# Shaping a minibinder against a PaaI family thioesterase

Target, a PaaI family thioesterase from Streptomyces sp. AJS327: MPFAQLLGLVTERLSAETVTARLDWDARLCTSGGTLHGGTLMSLADCVGAACAFLNLPAGAGTATVESKTNLMRAVRGGAVRATAQPVHVGRSFIVVQTDIHELPPSGADQGGGRLVARTTQTQAVLSPGS

Starting binder, 69 residues: DELEERAEWAQHEAFGELAQGLFDRAVAEGLLKPDYSEENIERFLSGVDDPRAREILRRFFDYMRRKAQ

A model of the two together, with the target as the first chain:
């Protein structure tokens, strides 16, 4: 089972400048206390951030995660979240992607202003094709 | 050959899964047929506003079409 399907994430946008996906709260993704597990948020950011990095690679290049750090700032007890990944540096050897995860309001209105609940910065190595 | 191409896309599993998810959502919303015909893929791509993403998505879904055959 592919990991993105296991999480239940829903892709919203794919572009080199931004990648977005949303994830509904689900008890199976939570701590025993009913908040989305920190690992769930880290995994969501990893998927979205890796896709963003890929869209910025030279043709034929591979990539590997060198470092990923997530700050978990607010608990999520229901509703949904949106992950938004953007490149902050695109170099010959490294791409750095920042992914912000915002809580969506319980009303379901997409107002683009939910609270920031997590932020990931990840560094992806650019691996030259076939050498 | 097909094994090398499969291995290359496997290295970018996160992108492939998000790409398939975007396509499947459009199918579920009734905007696309559930197939990888060239016409259907081009209809899907017309909704993708980034030329870089369109190019990469075309290559991915061309691969998916060949894999499904």
């Amino acid at each position: 089972m592919p990991f993105a399907q296991l999480l239940g994430l829903v892709t919203e946008r794919l572009s080199a400048e931004t990648v977005t996906a949303r994830l509904d709260w689900d008890a199976r993704l939570c701590t025993s206390g009913g908040t989305l597990h920190g690992g769930t948020l880290m995994s969501l950011a990893d998927c979205v951030g890796a896709a963003c990095a890929f869209l910025n690679l030279p043709a034929g290049a591979g990539t590997a995660t060198v470092e990923s750090k997530t700050n978990l700032m607010r608990a999520v007890r229901g509703g949904a979240v949106r992950a938004t990944a953007q490149p902050v540096h695109v170099g010959r050897s490294f791409i750095v992607v920042q992914t912000d995860i915002h809580e969506l309001p319980p009303s379901g209105a997409d107002q683009g202003g939910g609270r920031l609940v997590a932020r990931t910065t990840q560094t992806q190595a650019v691996l030259s094709p076939g050498s | 050959d097909e094994l090398e191409e499969r291995a290359e896309w496997a290295q970018h599993e996160a992108f492939g899964e998000l790409a398939q998810g975007l396509f499947d959502r459009a199918v579920a919303e009734g905007l696309l047929k559930p197939d990888y015909s060239e016409e259907n893929i081009e209809r899907f791509l017309s909704g993708v506003d980034d030329p870089r993403a369109r190019e990469i998505l075309r290559r991915f879904f061309d691969y998916m079409r060949r894999k499904a055959q």

The site combines a helical stretch of the target (Cys47 to Asn56), the strand running from Val10 to Ser15, and an edge around Gly62 and Thr63. The binder lays helix 2 across it, with helix 1, helix 4 and the loops at the sides. All structures and binding outcomes here come from computation, not from experiment. Each variant is compared with the template, meaning the best design so far, which changes only when a variant beats it.

## Around the target's Phe54 and Leu55

R52E is predicted to diminish binding. Arg52, on binder helix 4, hydrogen bonds to the backbone of target Leu55 and Leu57, whereas glutamate only grazes Ala16 and Leu55. A carboxylate cannot donate those bonds, and may be unwelcome near backbone carbonyls.

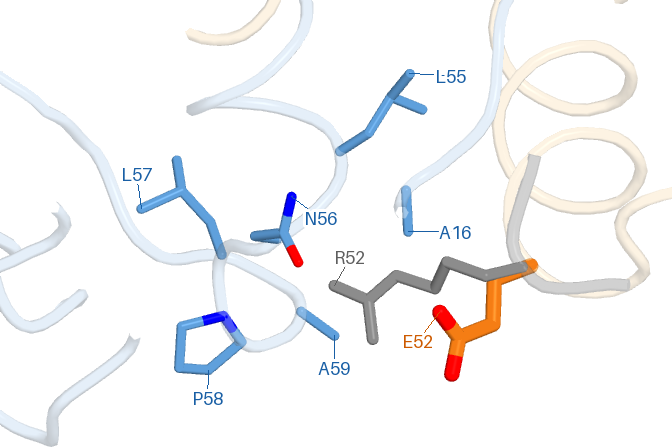
R52E near target Ala16, Leu55 and Leu57, with the old side chain in gray, the new one in orange and target residues in blue. Each close-up shows one of several predicted models, with close polar atoms joined by dashes; the text counts only contacts that most of the models share.

With F15V, predicted affinity is far lower. Phe15 on binder helix 2 lies against target Ala51, Phe54 and Leu55, and valine no longer reaches Leu55. Binder Trp9 also loses target Phe54, and binder Leu22 loses target Leu14, suggesting that the large ring helps seat its neighbors.

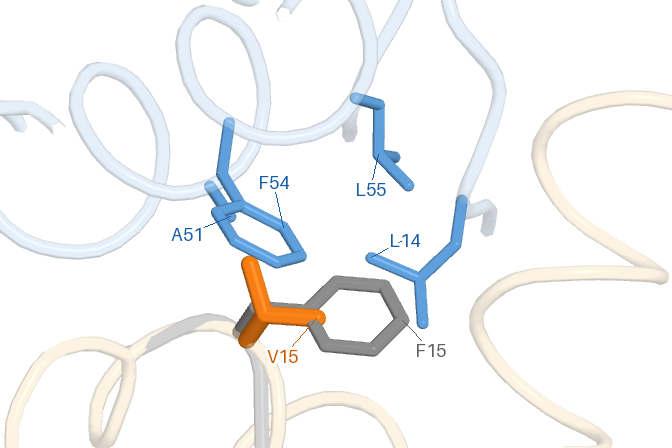
F15V beside target Ala51, Phe54 and Leu55.

The triple F15H/E17R/R52Q is much less likely to bind, by the model. It alters the binder's Phe15, its Arg52 and its Glu17, which normally rests against target Pro2 and Ala4. The variant cannot be placed reliably, so there are no new contacts to read. A polar ring on the hydrophobic patch is a plausible culprit, but the mutations are not separated.

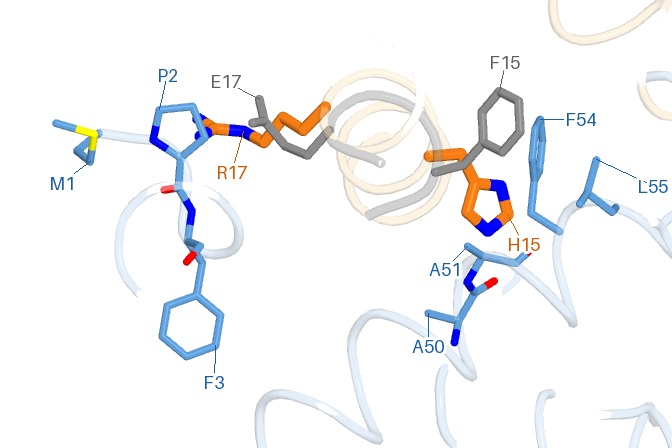
F15H and E17R, with the variant overlaid on the earlier design's pose, near target Pro2, Phe3, Ala51, Phe54 and Leu55.

R52V scores about level with the template. Valine gives up the arginine's hydrogen bonds and settles against target Ala16. Those bonds therefore look replaceable, and glutamate's trouble more likely comes from its charge or from gaining so little in exchange.

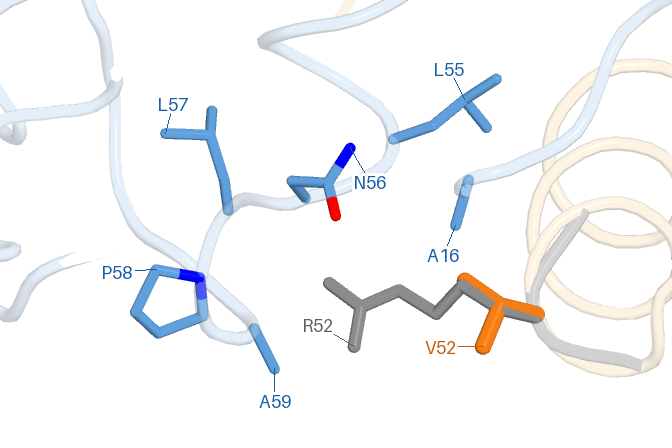
R52V near target Ala16, Leu55 and Leu57.

I56A is predicted to boost binding and becomes the template. Ile56 on binder helix 4 presses against target Phe54 and Leu55, while alanine just brushes them, and binder Arg52 loses its backbone bonds too. Less contact does not explain a gain, though the branched side chain may have been crowding this spot.

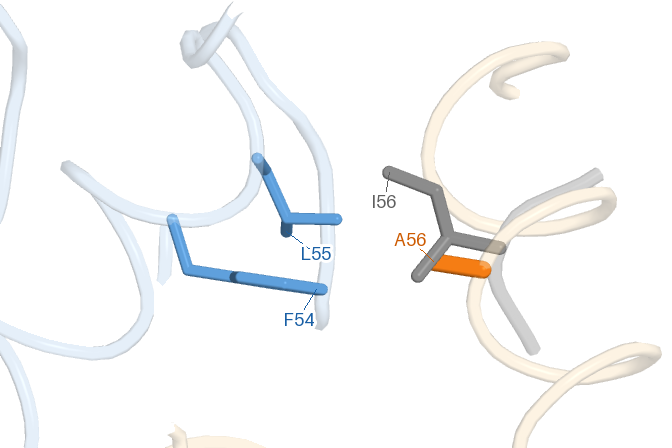
I56A facing target Phe54 and Leu55.

## Helix 1, the start of helix 2 and the loops

E17S leaves predicted affinity about the same. In this template, binder Glu17 touches target Pro2 and Ala4 and hydrogen bonds to the backbone of Phe3 and Ala4. Serine keeps only Pro2, so these peripheral bonds seem to be worth little.

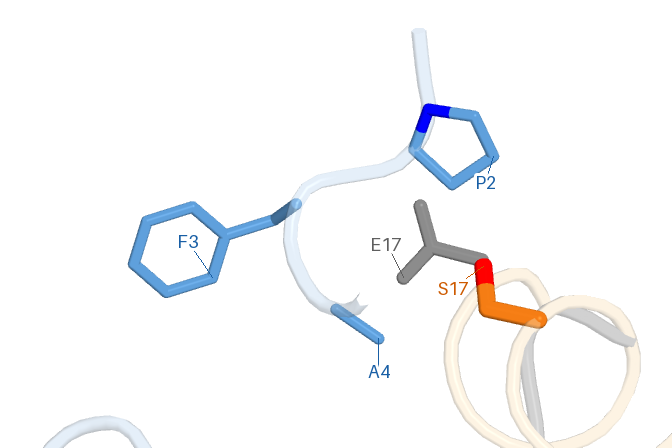
E17S next to target Pro2, Phe3 and Ala4.

E8F scores above the template and is carried forward. Glu8 on binder helix 1 has no lasting contact, but phenylalanine reaches target Phe54, probably covering more of that hydrophobic ring. Meanwhile, binder His12 shifts its backbone partner from target Ala61 to Thr63, and binder Arg25 leaves target Val10.

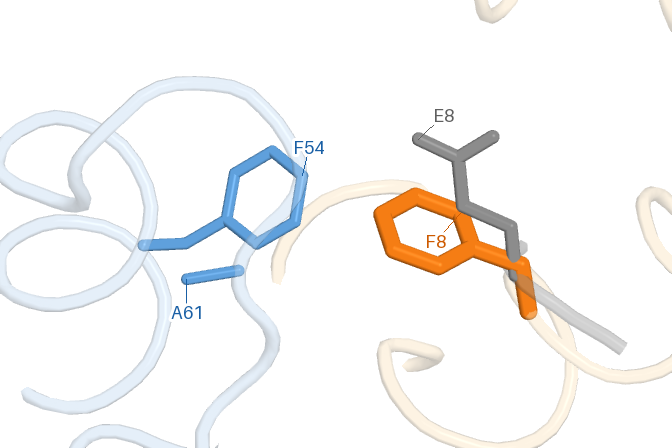
E8F near target Phe54 and Ala61.

V48I makes no real difference to predicted binding. Neither side chain at this binder loop position stays in touch with the target, so the extra methyl has little to offer.

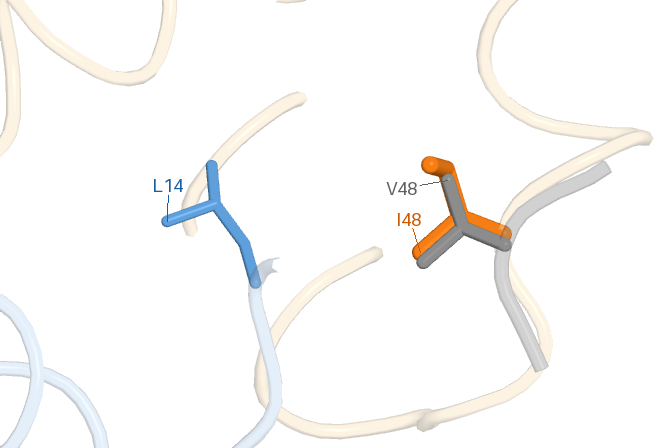
Binder mutation V48I, with target Leu14.

For H12N, predicted affinity is essentially unchanged. In the binder loop before helix 2, asparagine does what histidine does, lying against target Phe54 and hydrogen bonding to the Thr63 backbone. New contacts from binder Gln11 to target Leu127 and binder Ala53 to target Leu14 bring no evident benefit.

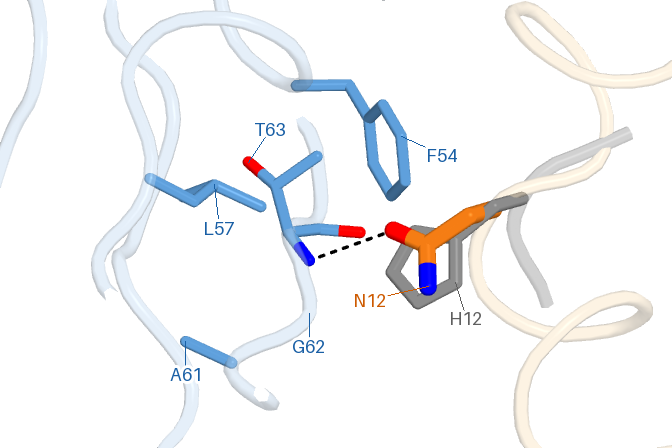
H12N among target Phe54, Gly62 and Thr63.

## The hydrophobic center and its flanks

F15W/L18H/D50N scores far below the template. Binder Trp15 keeps the phenylalanine's partners. Binder Leu18 sits among target Leu9, Thr11, Leu14 and Val48; histidine adds Cys47 and Ala51 and makes side-chain hydrogen bonds, but the backbone bond to Thr11 goes. Binder Asn50 retains the aspartate's hold on target Ser15 and Ala16 and adds a bond to target Glu17, while binder Ala14 loses target Cys47. Burying a polar ring and enlarging its neighbor could both be costly, but neither is tested alone.

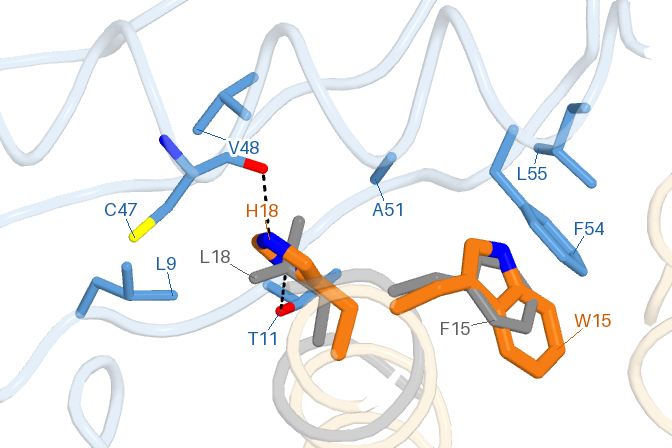
F15W and L18H against target Leu9, Thr11, Cys47, Val48, Ala51, Phe54 and Leu55.

By the model, A14W is about as likely to bind as the template. Ala14 on binder helix 2 touches only target Cys47. Tryptophan also spreads over Phe3, Ala4 and Asp46, hydrogen bonding to the last, but binder Leu18 loses target Val48. The gain at the rim may be offset in the center.

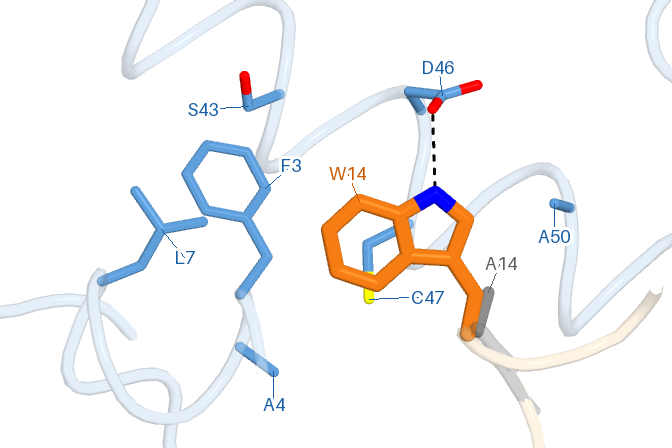
A14W near target Phe3, Ala4, Asp46 and Cys47.

Predicted affinity is lower for F8M/L22I/A56L. Binder Met8 still meets target Phe54, and Ile22 on helix 2 keeps target Thr11 and Leu14 but drops Glu12. Binder Leu56 restores close contact with target Phe54 and Leu55. Among other shifts, binder His12 loses its bond to target Thr63 and binder Leu18 loses target Val48. Renewed crowding at position 56 would fit the I56A result, although any of the mutations could contribute.

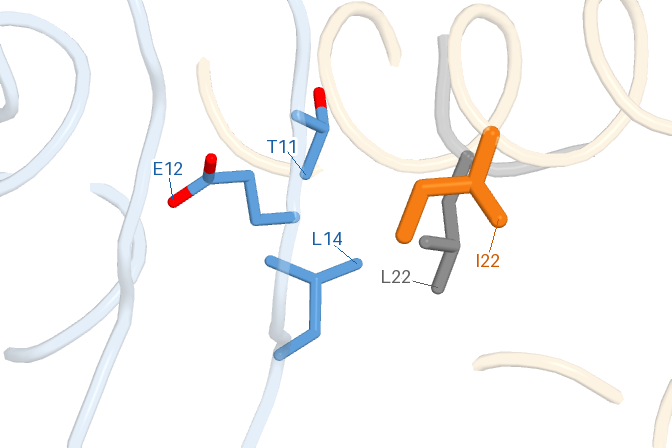
L22I beside target Thr11, Glu12 and Leu14.

A53L is predicted to diminish binding. Ala53 on binder helix 4 touches target Leu55, and leucine adds Leu14. However, binder Asp50 loses target Ser15 and Ala16 and ends up near the like-charged target Glu17, while binder Arg52 also leaves Ala16. The added bulk appears to dislodge the neighboring loop, which a new bond from binder Gln11 to the target's Thr63 backbone does not make up for.

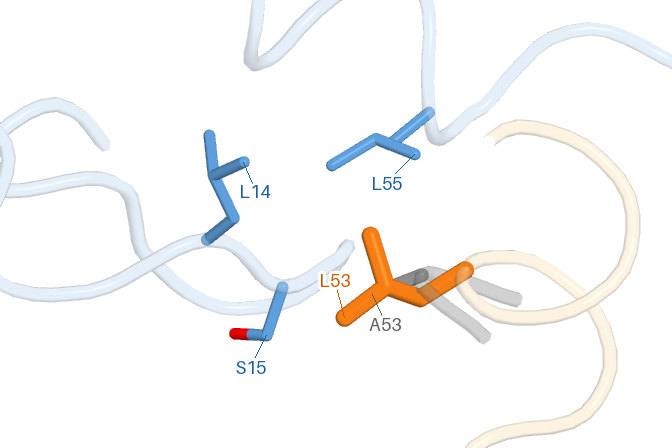
A53L near target Leu14, Ser15 and Leu55.

L22Q scores roughly the same as the template. Binder Leu22 covers target Thr11, Glu12 and Leu14, whereas glutamine keeps only Thr11. Binder Leu18 loses its packing with target Leu9 and Thr11, and binder Arg25 regains target Val10. The contacts do not make clear why these losses cost so little.

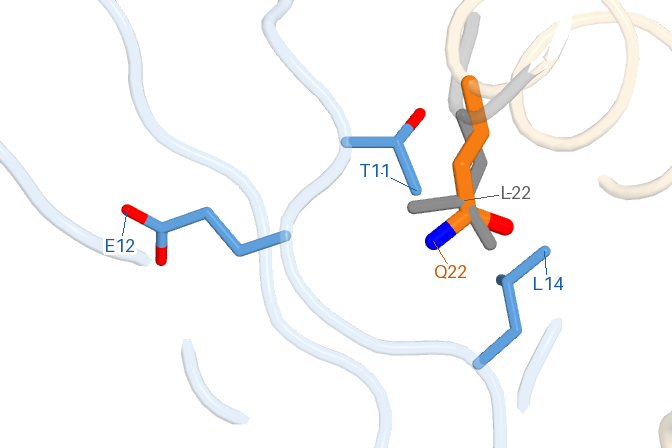
L22Q along target Thr11, Glu12 and Leu14.

## The interface edges and the Leu18 pocket

H12Q has little effect on predicted binding. Glutamine preserves the contact with target Phe54 and the bond to the Thr63 backbone, and adds Gly62, while binder Phe8 picks up target Ala61. As with asparagine, an amide seems able to stand in for the histidine ring.

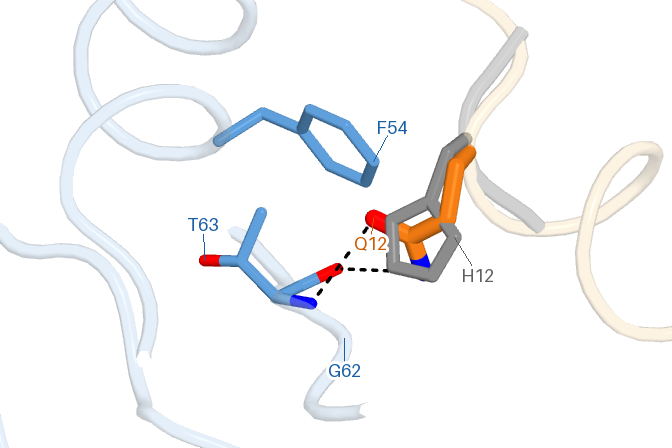
H12Q near target Phe54, Gly62 and Thr63.

D1S/Q11R/E17S is more likely to bind, by the model, and becomes the template. Binder position 1 stays off the target, and Arg11 on helix 1 skims target Thr63 and Leu127 just as glutamine does. Binder Ser17 gives up the glutamate's backbone bonds and only grazes target Pro2 and Ala4. The contacts offer no explanation. E17S alone was neutral in an earlier template, and the binder's more positive net charge is only a possible cause.

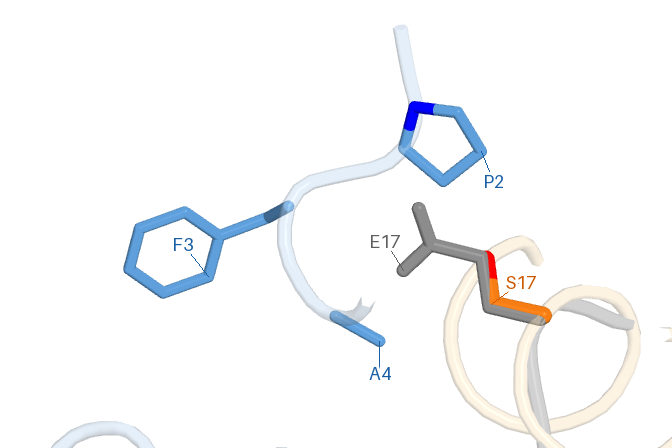
E17S beside target Pro2, Phe3 and Ala4.

With F8S, predicted affinity is lower. Binder Phe8 rests on target Phe54, and serine makes no lasting contact. Together with E8F, this supports a real contribution from hydrophobic cover here.

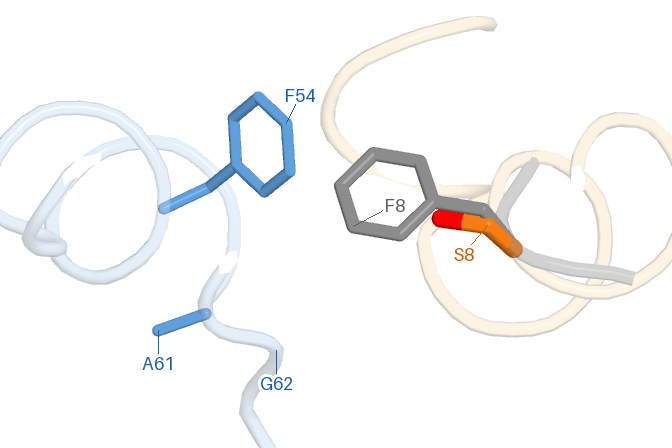
F8S near target Phe54, Ala61 and Gly62.

D50T scores below the template. In the binder loop before helix 4, Asp50 lies against target Ser15 and hydrogen bonds to the Ala16 backbone. Threonine merely brushes Ala16, and binder Arg52 loses that residue too, although binder Ala56 moves onto target Phe54. Threonine probably lacks the reach and geometry to accept the same bond.

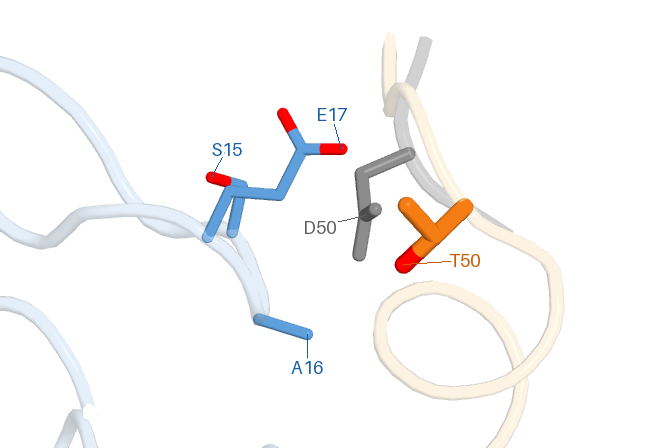
D50T next to target Ser15, Ala16 and Glu17.

L18F is predicted to diminish binding. Phenylalanine keeps the leucine's neighbors and extends to target Val19, Ala21, Cys47 and Ala51, but the backbone bond to Thr11 disappears. Binder Phe15 also trades target Ala51 for Leu14. The ring seems too large to enter without shifting helix 2.

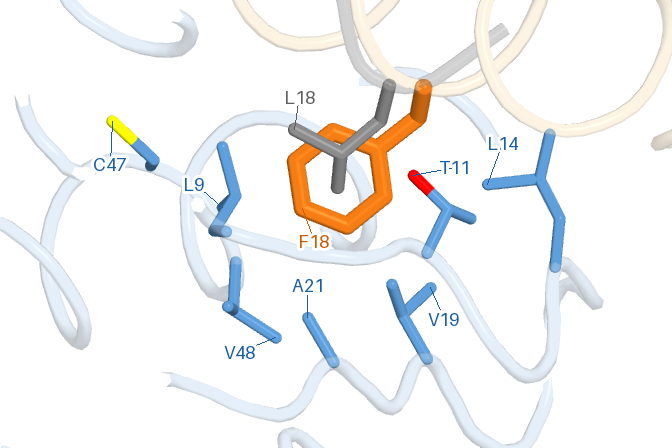
L18F among target Leu9, Thr11, Leu14, Val19, Ala21, Cys47 and Val48.

## The assembled interface

The best design carries D1S/E8F/Q11R/E17S/I56A. It scores far above the starting binder, and its interface is modelled with confidence.

Final binder: SELEERAFWARHEAFGSLAQGLFDRAVAEGLLKPDYSEENIERFLSGVDDPRAREALRRFFDYMRRKAQ

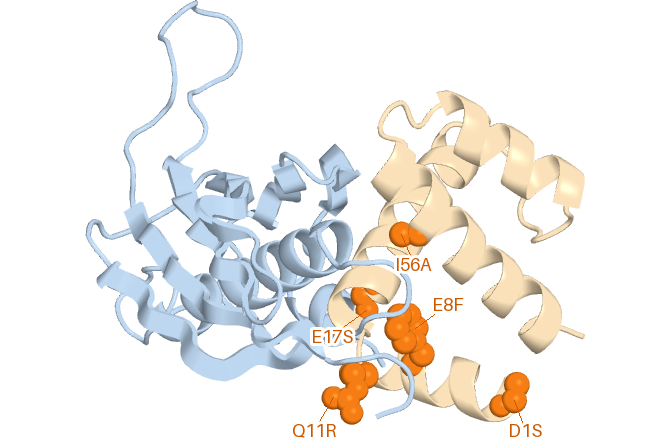
The whole final complex, with the target in pale blue, the binder in pale orange and side chains that differ from the start as orange spheres.

The predictions favor a hydrophobic center of well-matched size on helix 2: phenylalanine at binder position 15 over target Ala51, Phe54 and Leu55, and leucine at 18 among target Leu9, Thr11, Leu14 and Val48. They also favor an aromatic at binder position 8, joining Trp9 on target Phe54, and small residues at 53 and 56 on helix 4.

Around that center, the modelled hydrogen bonds go to the target's backbone. Binder Asp50 holds Ala16, histidine or an amide at binder position 12 serves Thr63, and binder Arg25, which is never varied, reaches Thr11. Binder positions 14, 17, 22 and 48 tolerate the single mutations tried, and 52 accepts arginine or valine.

By these predictions, avoid shrinking binder Phe8 or Phe15, enlarging Leu18, crowding helix 4, swapping Asp50 for threonine or placing an acid at 52. Extra contact is not enough on its own, especially when it displaces a neighbor or costs a backbone bond at the center.